The target is a MarR family transcriptional regulator from Burkholderiales.

Target sequence: MENMKTPTDSQLMAVSAALPVLARAYRAAADKVLAGYGLSQATAWPVILAGRLGDGLRQGALAEALGIEGPSLVRLLDHLVSAGLIERREDPSDRRARTLHLTESGQALRAKLEDVLTRIRRELFKGIDADDVAACLRVFEQLTLALAQGVPMPDGLRPEPAGTRAGRDGHALERAAGEKASGKP

Starting binder: MSEELRKEFVDKLYTIMLVFLEQRPSRSPVARLLLKKLKKAKKKYDETGDDEPFWDVAEDLALAQMQ

Modelled complex:
Amino acid sequence: MENMKTPTDSQLMAVSAALPVLARAYRAAADKVLAGYGLSQATAWPVILAGRLGDGLRQGALAEALGIEGPSLVRLLDHLVSAGLIERREDPSDRRARTLHLTESGQALRAKLEDVLTRIRRELFKGIDADDVAACLRVFEQLTLALAQGVPMPDGLRPEPAGTRAGRDGHALERAAGEKASGKP
Amino acid sequence: MSEELRKEFVDKLYTIMLVFLEQRPSRSPVARLLLKKLKKAKKKYDETGDDEPFWDVAEDLALAQMQ
């Protein structure tokens, strides 16, 4: 009974290597285009994220969304407040907490920046067949589920068993039976 | 885009985003916010066919740099 075409090791390596490379390249392209509008990465991304995540966001949440440490955010926020793009307010329910709010100027800038990002996405995907995009998502979903379950160890890596057990039993990996996730993406 | 293809995109990306967000630390305020938004948006799509809130959440997640 024939049922599967197993990807080759070269195909596995190509996709595994492409993932981190593309993530960096995509972000760099967005940064470059935003810089052409006279905005640094340090200004554009906080404005976009503060607007999208909701009025009244706490500083710690914005730092998390930006992937930066709290002290770095404090300096960025001082700049954004001085530029009239963000306000800090006291939380009425907790006077020690501060919430962040885009100003009208901040909302206008956000709208411009989001339009730019939409245009970048359209250009990057121009000419790509929708069926190919769907196939890509199917692969990404399966990889996501596999990573969430943990990468199984091959039987040969277990400590010496007490009994005679021949089974490098792959039944825990039935879905990936013909092709294991590369240990090297 | 056909309704069948649109549903496939929504369902597949929902799974990807849901699994990612559920694996964030339980103390992550951004992950909790986005998880709540994601589930609400998926329910609205399932009940009404309105996928605009779902794509808003997808962009929120794509732009966030959670570690």

All structures and binding effects here are model predictions, and experiments might show something different.

## Round 1

What happens when the binder's third helix receives Ala62Glu and Leu63Tyr? Predicted binding is far stronger, and this design replaces the starting binder as the reference. Ala62 had no steady contact, whereas Glu62 forms a salt bridge with target Arg121 and a hydrogen bond to target Tyr26. Leu63 lay against target Trp45, and the larger tyrosine also reaches Ile48, Arg52 and Leu117. Charge pairing and broader packing could both help, but the replacements come together and the pose shifts, so neither can be credited alone.

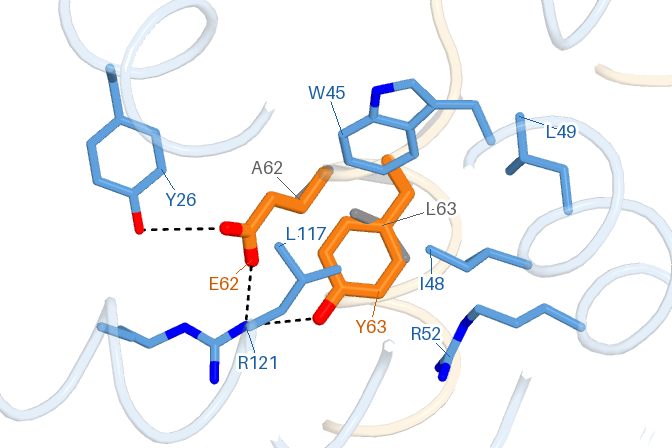
Leu63Tyr and Ala62Glu near target Tyr26, Trp45, Arg52 and Arg121, with old side chains gray, new ones orange and target residues blue. Here and below, any dashes link polar atoms that lie close in one sampled model; the text follows the consensus of the predictions, so the two can differ.

## Round 2

How does the binder fare with Val30Arg in helix 2 and Tyr63Asp in helix 3? It ranks far worse, and the model cannot place it reliably. In the reference, Val30 sits against target Ala61, Glu64 and Ala65. Arginine may be too long for that spot, while aspartate lacks the ring that Tyr63 lays against target Trp45.

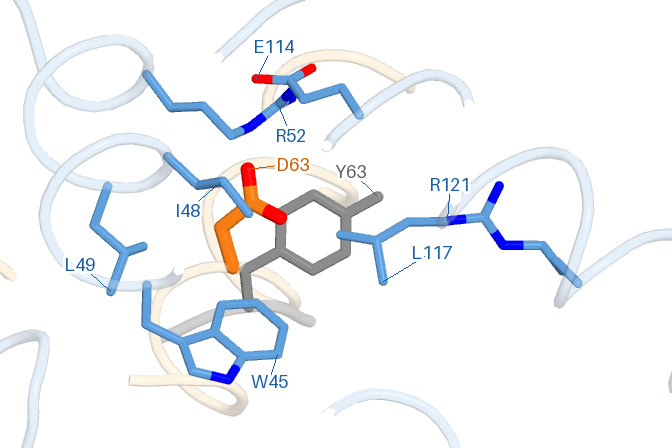
Tyr63Asp overlaid on the reference pose, near target Trp45, Ile48, Arg52 and Leu117.

## Round 3

What follows from Glu8Trp in helix 1 and Asp56Gln in helix 3? Predicted binding is much weaker, with no dependable pose. Tryptophan cannot reproduce Glu8's salt bridge to target Arg138. Asp56 meets target Arg52 through a backbone hydrogen bond, and glutamine removes a negative charge nearby. Losing acids beside target arginines is a plausible cause.

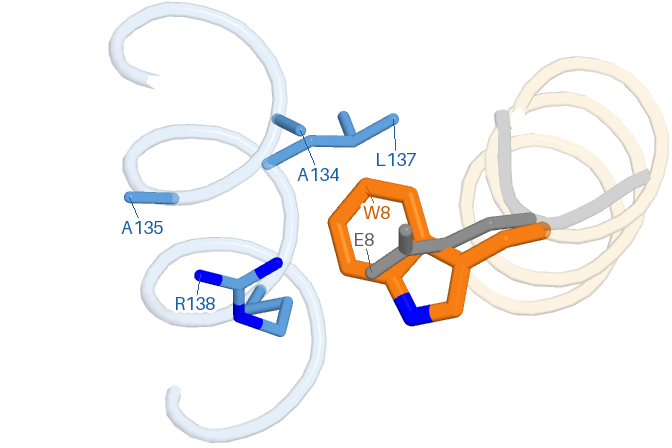
Glu8Trp superimposed on the reference pose, beside target Leu137 and Arg138.

## Round 4

What do Ile16Val in helix 1 and Val30Gln do? The design ranks far worse, and its position on the target is uncertain. Ile16 rests on target Phe140, Glu141 and Thr144, which the shorter valine may struggle to reach. Glutamine puts a polar group where Val30 packed against target alanines. Either could be responsible.

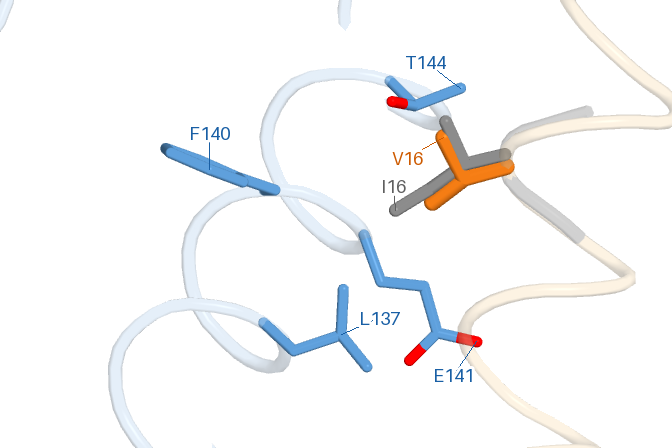
Ile16Val placed on the reference pose, near target Phe140, Glu141 and Thr144.

## Round 5

How do Val30Ile and Glu62Arg affect the complex? The modelled interface deteriorates. Ile30 keeps valine's contacts, but Arg62 loses the bonds to target Tyr26 and Arg121 and brings a positive charge close to the latter. Binder Glu59 also loses its salt bridge to target Arg52. Repulsion is the likelier explanation, though isoleucine is not tested separately.

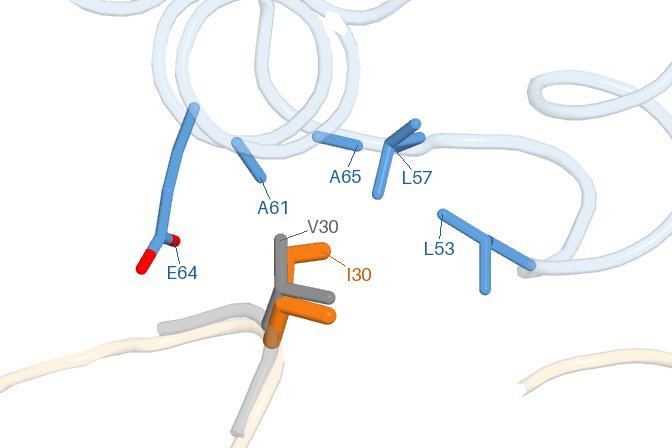
Val30Ile beside target Ala61, Glu64 and Ala65.

## Round 6

What is the effect of Lys12Arg in helix 1? The binder is predicted to bind more tightly and becomes the reference. Like lysine, arginine packs along target Leu137, Arg138 and Glu141 and forms a salt bridge with Glu141. The contacts do not explain the gain, and the new charge even lies close to Arg138. Arginine's broad, flat tip may pair better with the glutamate.

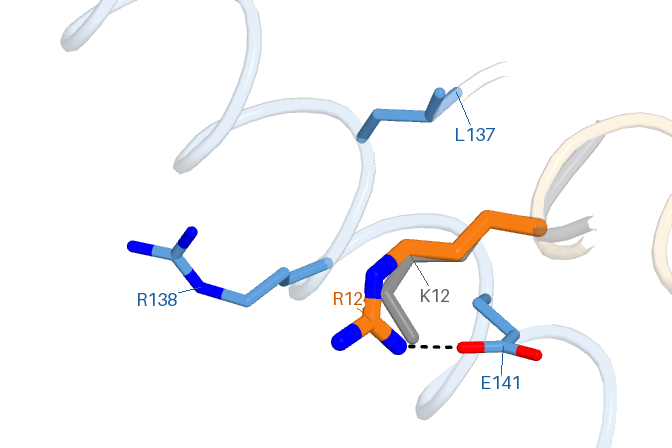
Lys12Arg among target Leu137, Arg138 and Glu141.

## Round 7

Where do Asp11Thr in helix 1 and Tyr63Asn leave the design? It is predicted to bind more weakly. Asp11 only grazed target Glu141, and threonine finds no steady partner. Asn63 still meets target Trp45 and Ile48, but gives up the packing on Arg52 and Leu117 and the hydrogen bond that Tyr63 makes to Arg121 in the reference. Together with round 2, this suggests that position 63 benefits from a large side chain.

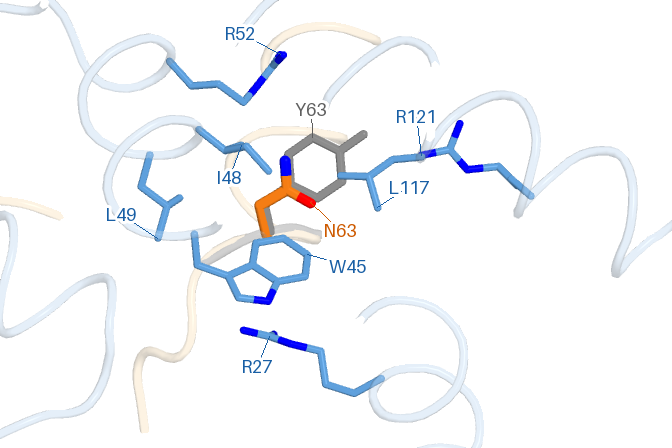
Tyr63Asn near target Trp45, Ile48, Arg52, Leu117 and Arg121.

## Round 8

What comes of Pro29Ala in helix 2 and Gln65Arg in the binder's tail? The pair is predicted to be neutral, so the reference stays. Position 29 trades packing on target Ala61 for a backbone hydrogen bond to target Glu64. Binder Arg65 keeps glutamine's contacts with target Arg27 and Ala65, and adds packing on Trp45 and Leu66 and a salt bridge to Asp31. Repulsion from Arg27 may offset these additions.

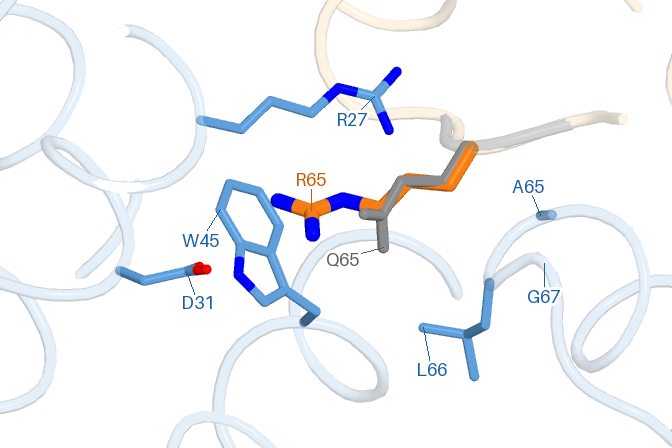
Gln65Arg near target Arg27, Asp31, Trp45 and Leu66.

## Round 9

What does Gln65Arg do by itself? Predicted binding is again about the same, and the replacement is not kept. The arginine makes the same contacts as in round 8, so Pro29Ala does not seem to have masked a benefit. Extra contacts need not improve a design, perhaps especially when they bring like charges together.

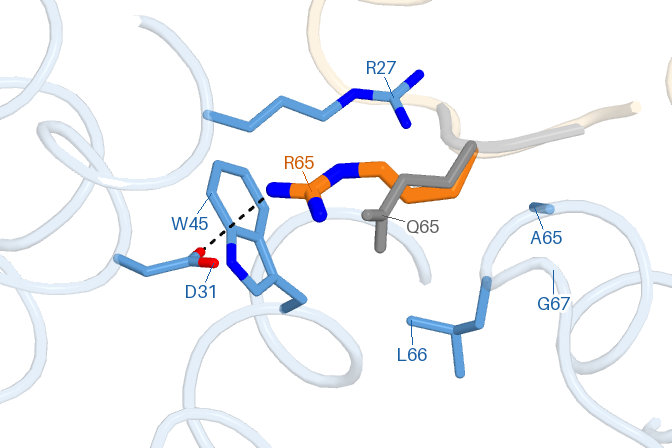
Gln65Arg alone, with target Arg27, Asp31, Trp45 and Leu66.

## Round 10

How does the binder respond to Leu5Val in helix 1 and Glu62Gln? It ranks about level with the reference, which is retained. Valine loses only a faint touch on target Ala134. Gln62 drops the bond to target Tyr26 and exchanges the salt bridge with target Arg121 for a hydrogen bond. An uncharged polar partner for Arg121 therefore appears sufficient.

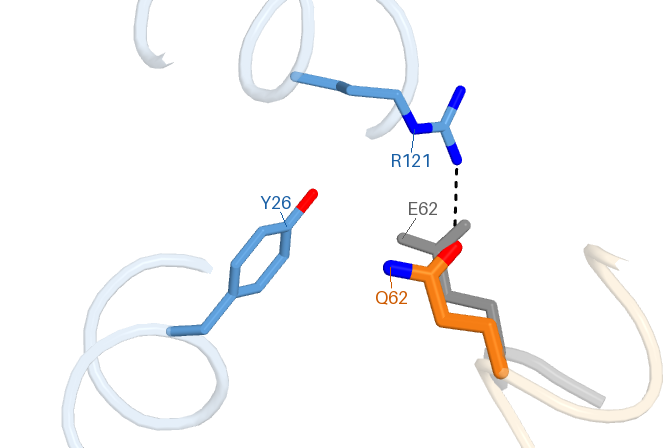
Glu62Gln beside target Tyr26 and Arg121.

## Round 11

What about Leu5Met with Ala31Ser in helix 2? These replacements are predicted to be neutral and are not carried forward. Met5 brushes target Asp131 instead of Ala134, and Ser31 skims target Glu64 just as alanine did. Both sit at the rim of the interface, where modest changes probably matter little.

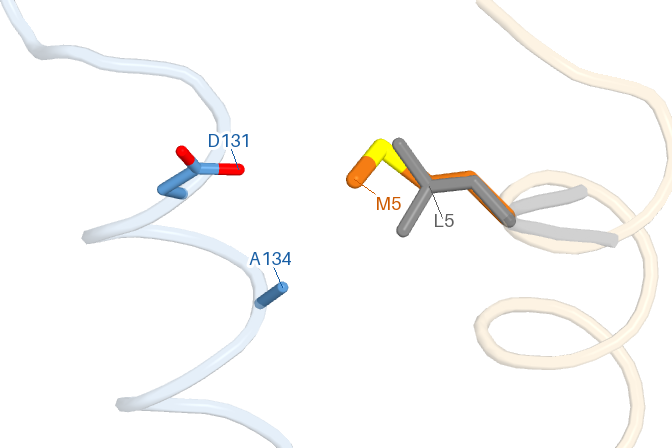
Leu5Met near target Asp131 and Ala134.

## Round 12

What results from Phe9Lys and Val19Ala, both in helix 1? Predicted binding is weaker. Phe9 covered a nonpolar patch formed by target Val133, Ala134 and Leu137, of which lysine retains only Leu137. Ala19 hardly reaches target Thr144, on which valine rested, and binder Glu8 loses its salt bridge to target Arg138. Thinner hydrophobic packing along the helix is a reasonable explanation.

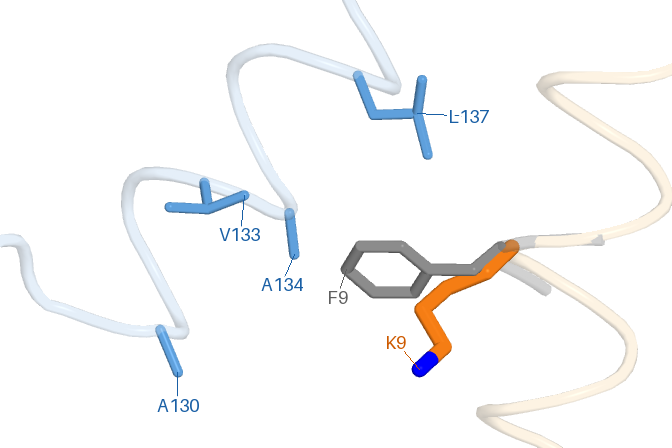
Phe9Lys facing target Val133, Ala134 and Leu137.

## Round 13

How does Leu5Phe work out alongside Met66Ser in the tail? The design ranks far worse. Phe5 packs on target Ala130 and Ala134, where leucine made only a glancing contact. Binder Met66 lightly touched target Glu64 and Ala65, whereas serine lies against Trp45. Both positions gain packing, so the contacts do not account for the drop.

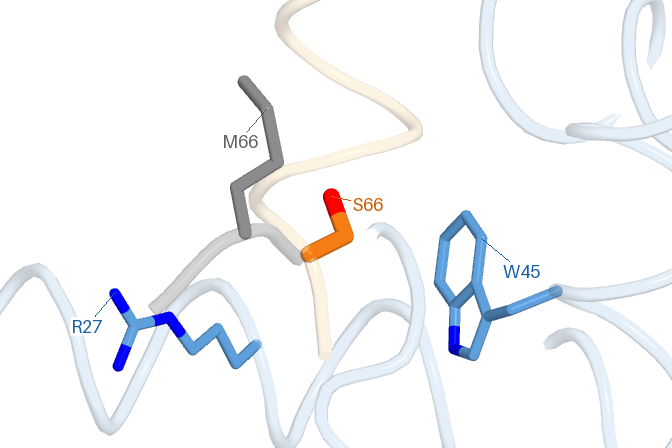
Met66Ser near target Arg27 and Trp45, with the old binder overlaid on the new pose.

## Round 14

What do Arg12Trp and Glu62Ile bring? They are predicted to be strongly deleterious, and no reliable binding pose emerges. Tryptophan cannot keep Arg12's salt bridge to target Glu141, and isoleucine offers target Arg121 neither a charge nor a side-chain hydrogen bond. Removing polar partners at both sites may explain the result.

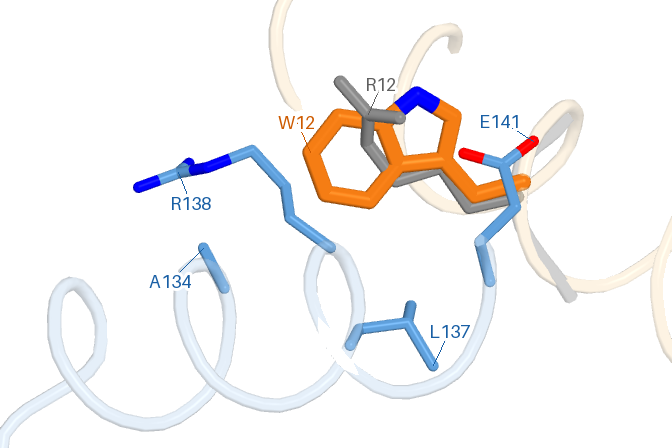
Arg12Trp superimposed on the reference pose, near target Leu137, Arg138 and Glu141.

## Round 15

What happens with Leu18Glu and Val19Ala, neighbors in helix 1? The modelled interface deteriorates sharply. Ala19 again loses its packing on target Thr144, only grazing it and Ala148. Neither leucine nor glutamate at position 18 contacts the target steadily, so any harm there is probably indirect, perhaps through the binder's own fold. Val19Ala has now appeared in two poorer designs, though never alone.

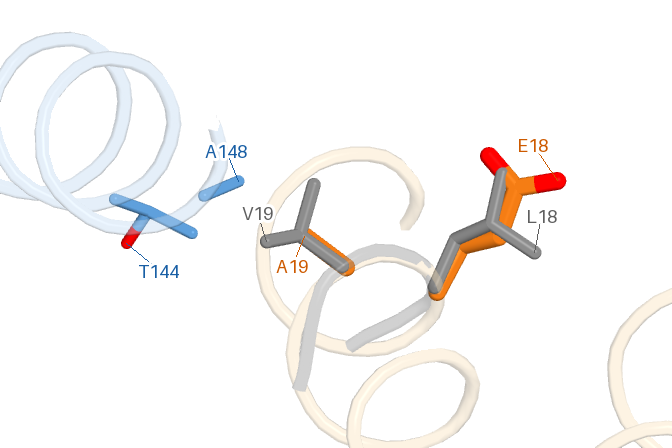
Val19Ala and Leu18Glu, with target Thr144 and Ala148.

## Round 16

What is the outcome of Phe9Leu with Asp60Glu in helix 3? The binder is predicted to bind much more weakly. Leu9 scarcely touches target Leu137 and leaves Val133 and Ala134 uncovered. Glu60 still packs against target Arg52 but loses aspartate's salt bridge to it. Each replacement preserves chemical character, so shape and length appear to matter at one or both sites.

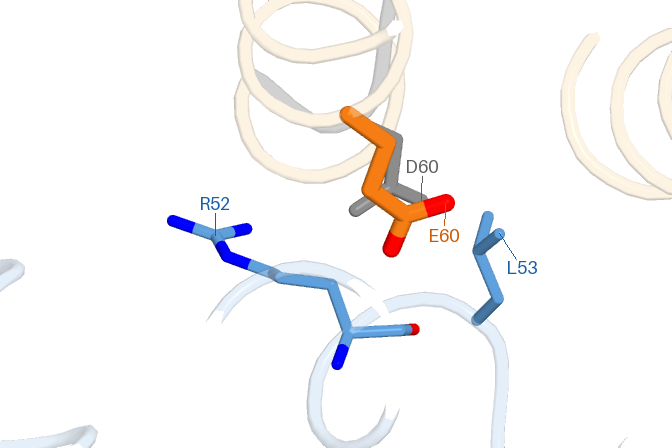
Asp60Glu beside target Arg52 and Leu53.

## Round 17

How does Gln65Arg fare with Gln67Phe at the binder's C-terminus? Predicted binding is stronger, and this design becomes the reference. Arg65 repeats its earlier contacts, while Phe67 just brushes target Arg27, where glutamine had no steady contact. Binder Met66 now packs on target Glu64 and Ala65 and forms a backbone hydrogen bond with Ala65, although binder Pro29, Asp60 and Tyr63 lose some packing.

Since Gln65Arg alone was neutral, the gain points to Phe67, possibly in cooperation with Arg65. Its own contact is so slight that it may act by repositioning the tail.

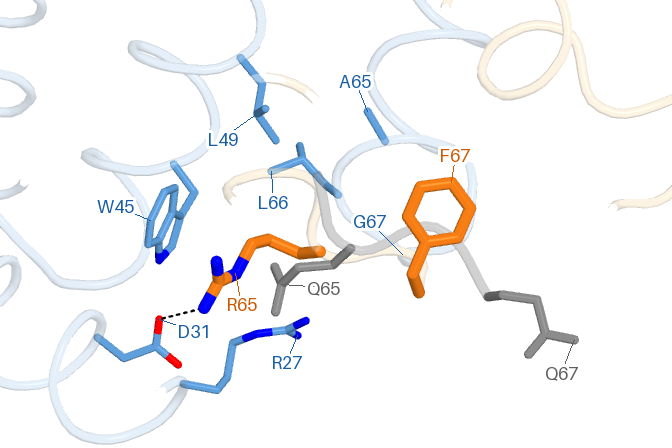
Gln65Arg and Gln67Phe near target Arg27, Asp31, Trp45 and Leu66.

## Round 18

What follows from Leu34Ile in helix 2 and Met66Glu? The design ranks worse, so the reference stands. Ile34 packs on target Leu53, which leucine only skimmed. Binder Glu66, however, loses methionine's packing and backbone hydrogen bond, making only faint contact with target Glu64, Ala65 and Gly67. An acid may be unwelcome beside Glu64, and the looser tail may outweigh contacts gained elsewhere.

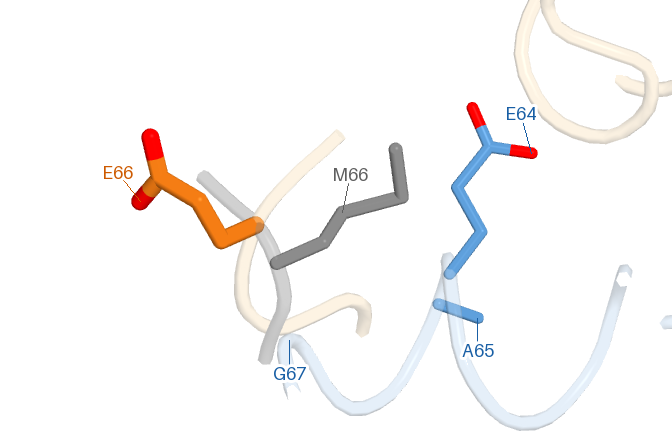
Met66Glu beside target Glu64, Ala65 and Gly67.

## What the predictions favor

The best design comes from round 17. It carries Lys12Arg, Ala62Glu, Leu63Tyr, Gln65Arg and Gln67Phe, has a confidently modelled interface, and ranks far better than the starting binder.

Final binder: MSEELRKEFVDRLYTIMLVFLEQRPSRSPVARLLLKKLKKAKKKYDETGDDEPFWDVAEDLEYARMF

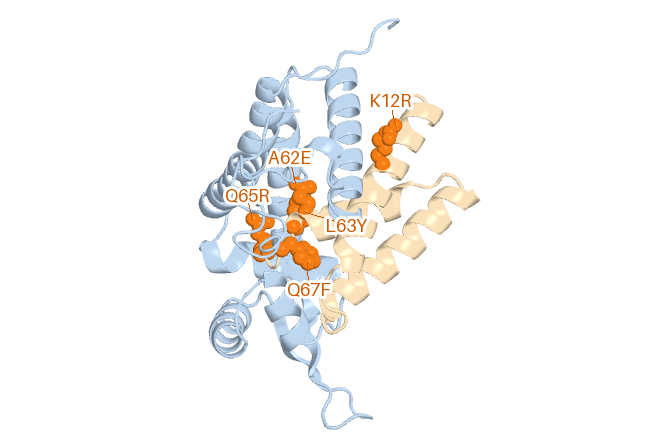
The final complex, with the target pale blue, the binder pale orange and side chains that differ from the start as orange spheres.

Most replacements were tested in pairs, so preferences at single positions are largely inferred. Along binder helix 1, the predictions favor an aromatic ring at 9 over target Val133, Ala134 and Leu137, with Ile16 and Val19 filling the space toward target Phe140 and Thr144. They favor arginine over lysine at 12, facing target Glu141, and keeping Glu8 opposite target Arg138. In helix 2, a compact nonpolar residue at 30 suits target Ala61 and Ala65.

In helix 3, the predictions favor tyrosine at 63, spanning target Trp45, Arg52 and Leu117. Around it, Glu59 and Asp60 complement target Arg52 and Arg121, and either glutamate or glutamine at 62 serves Arg121. In the tail, they favor Arg65 and Phe67 together, with Met66 between them.

The changes to avoid are those seen in designs with weaker predicted binding: smaller or charged side chains at the packing positions 9, 16, 19 and 63, long polar ones at 30, tryptophan in place of the salt bridges at 8 and 12, and a positive or nonpolar residue at 62. Even swaps that look conservative deserve caution where the contact depends on reach.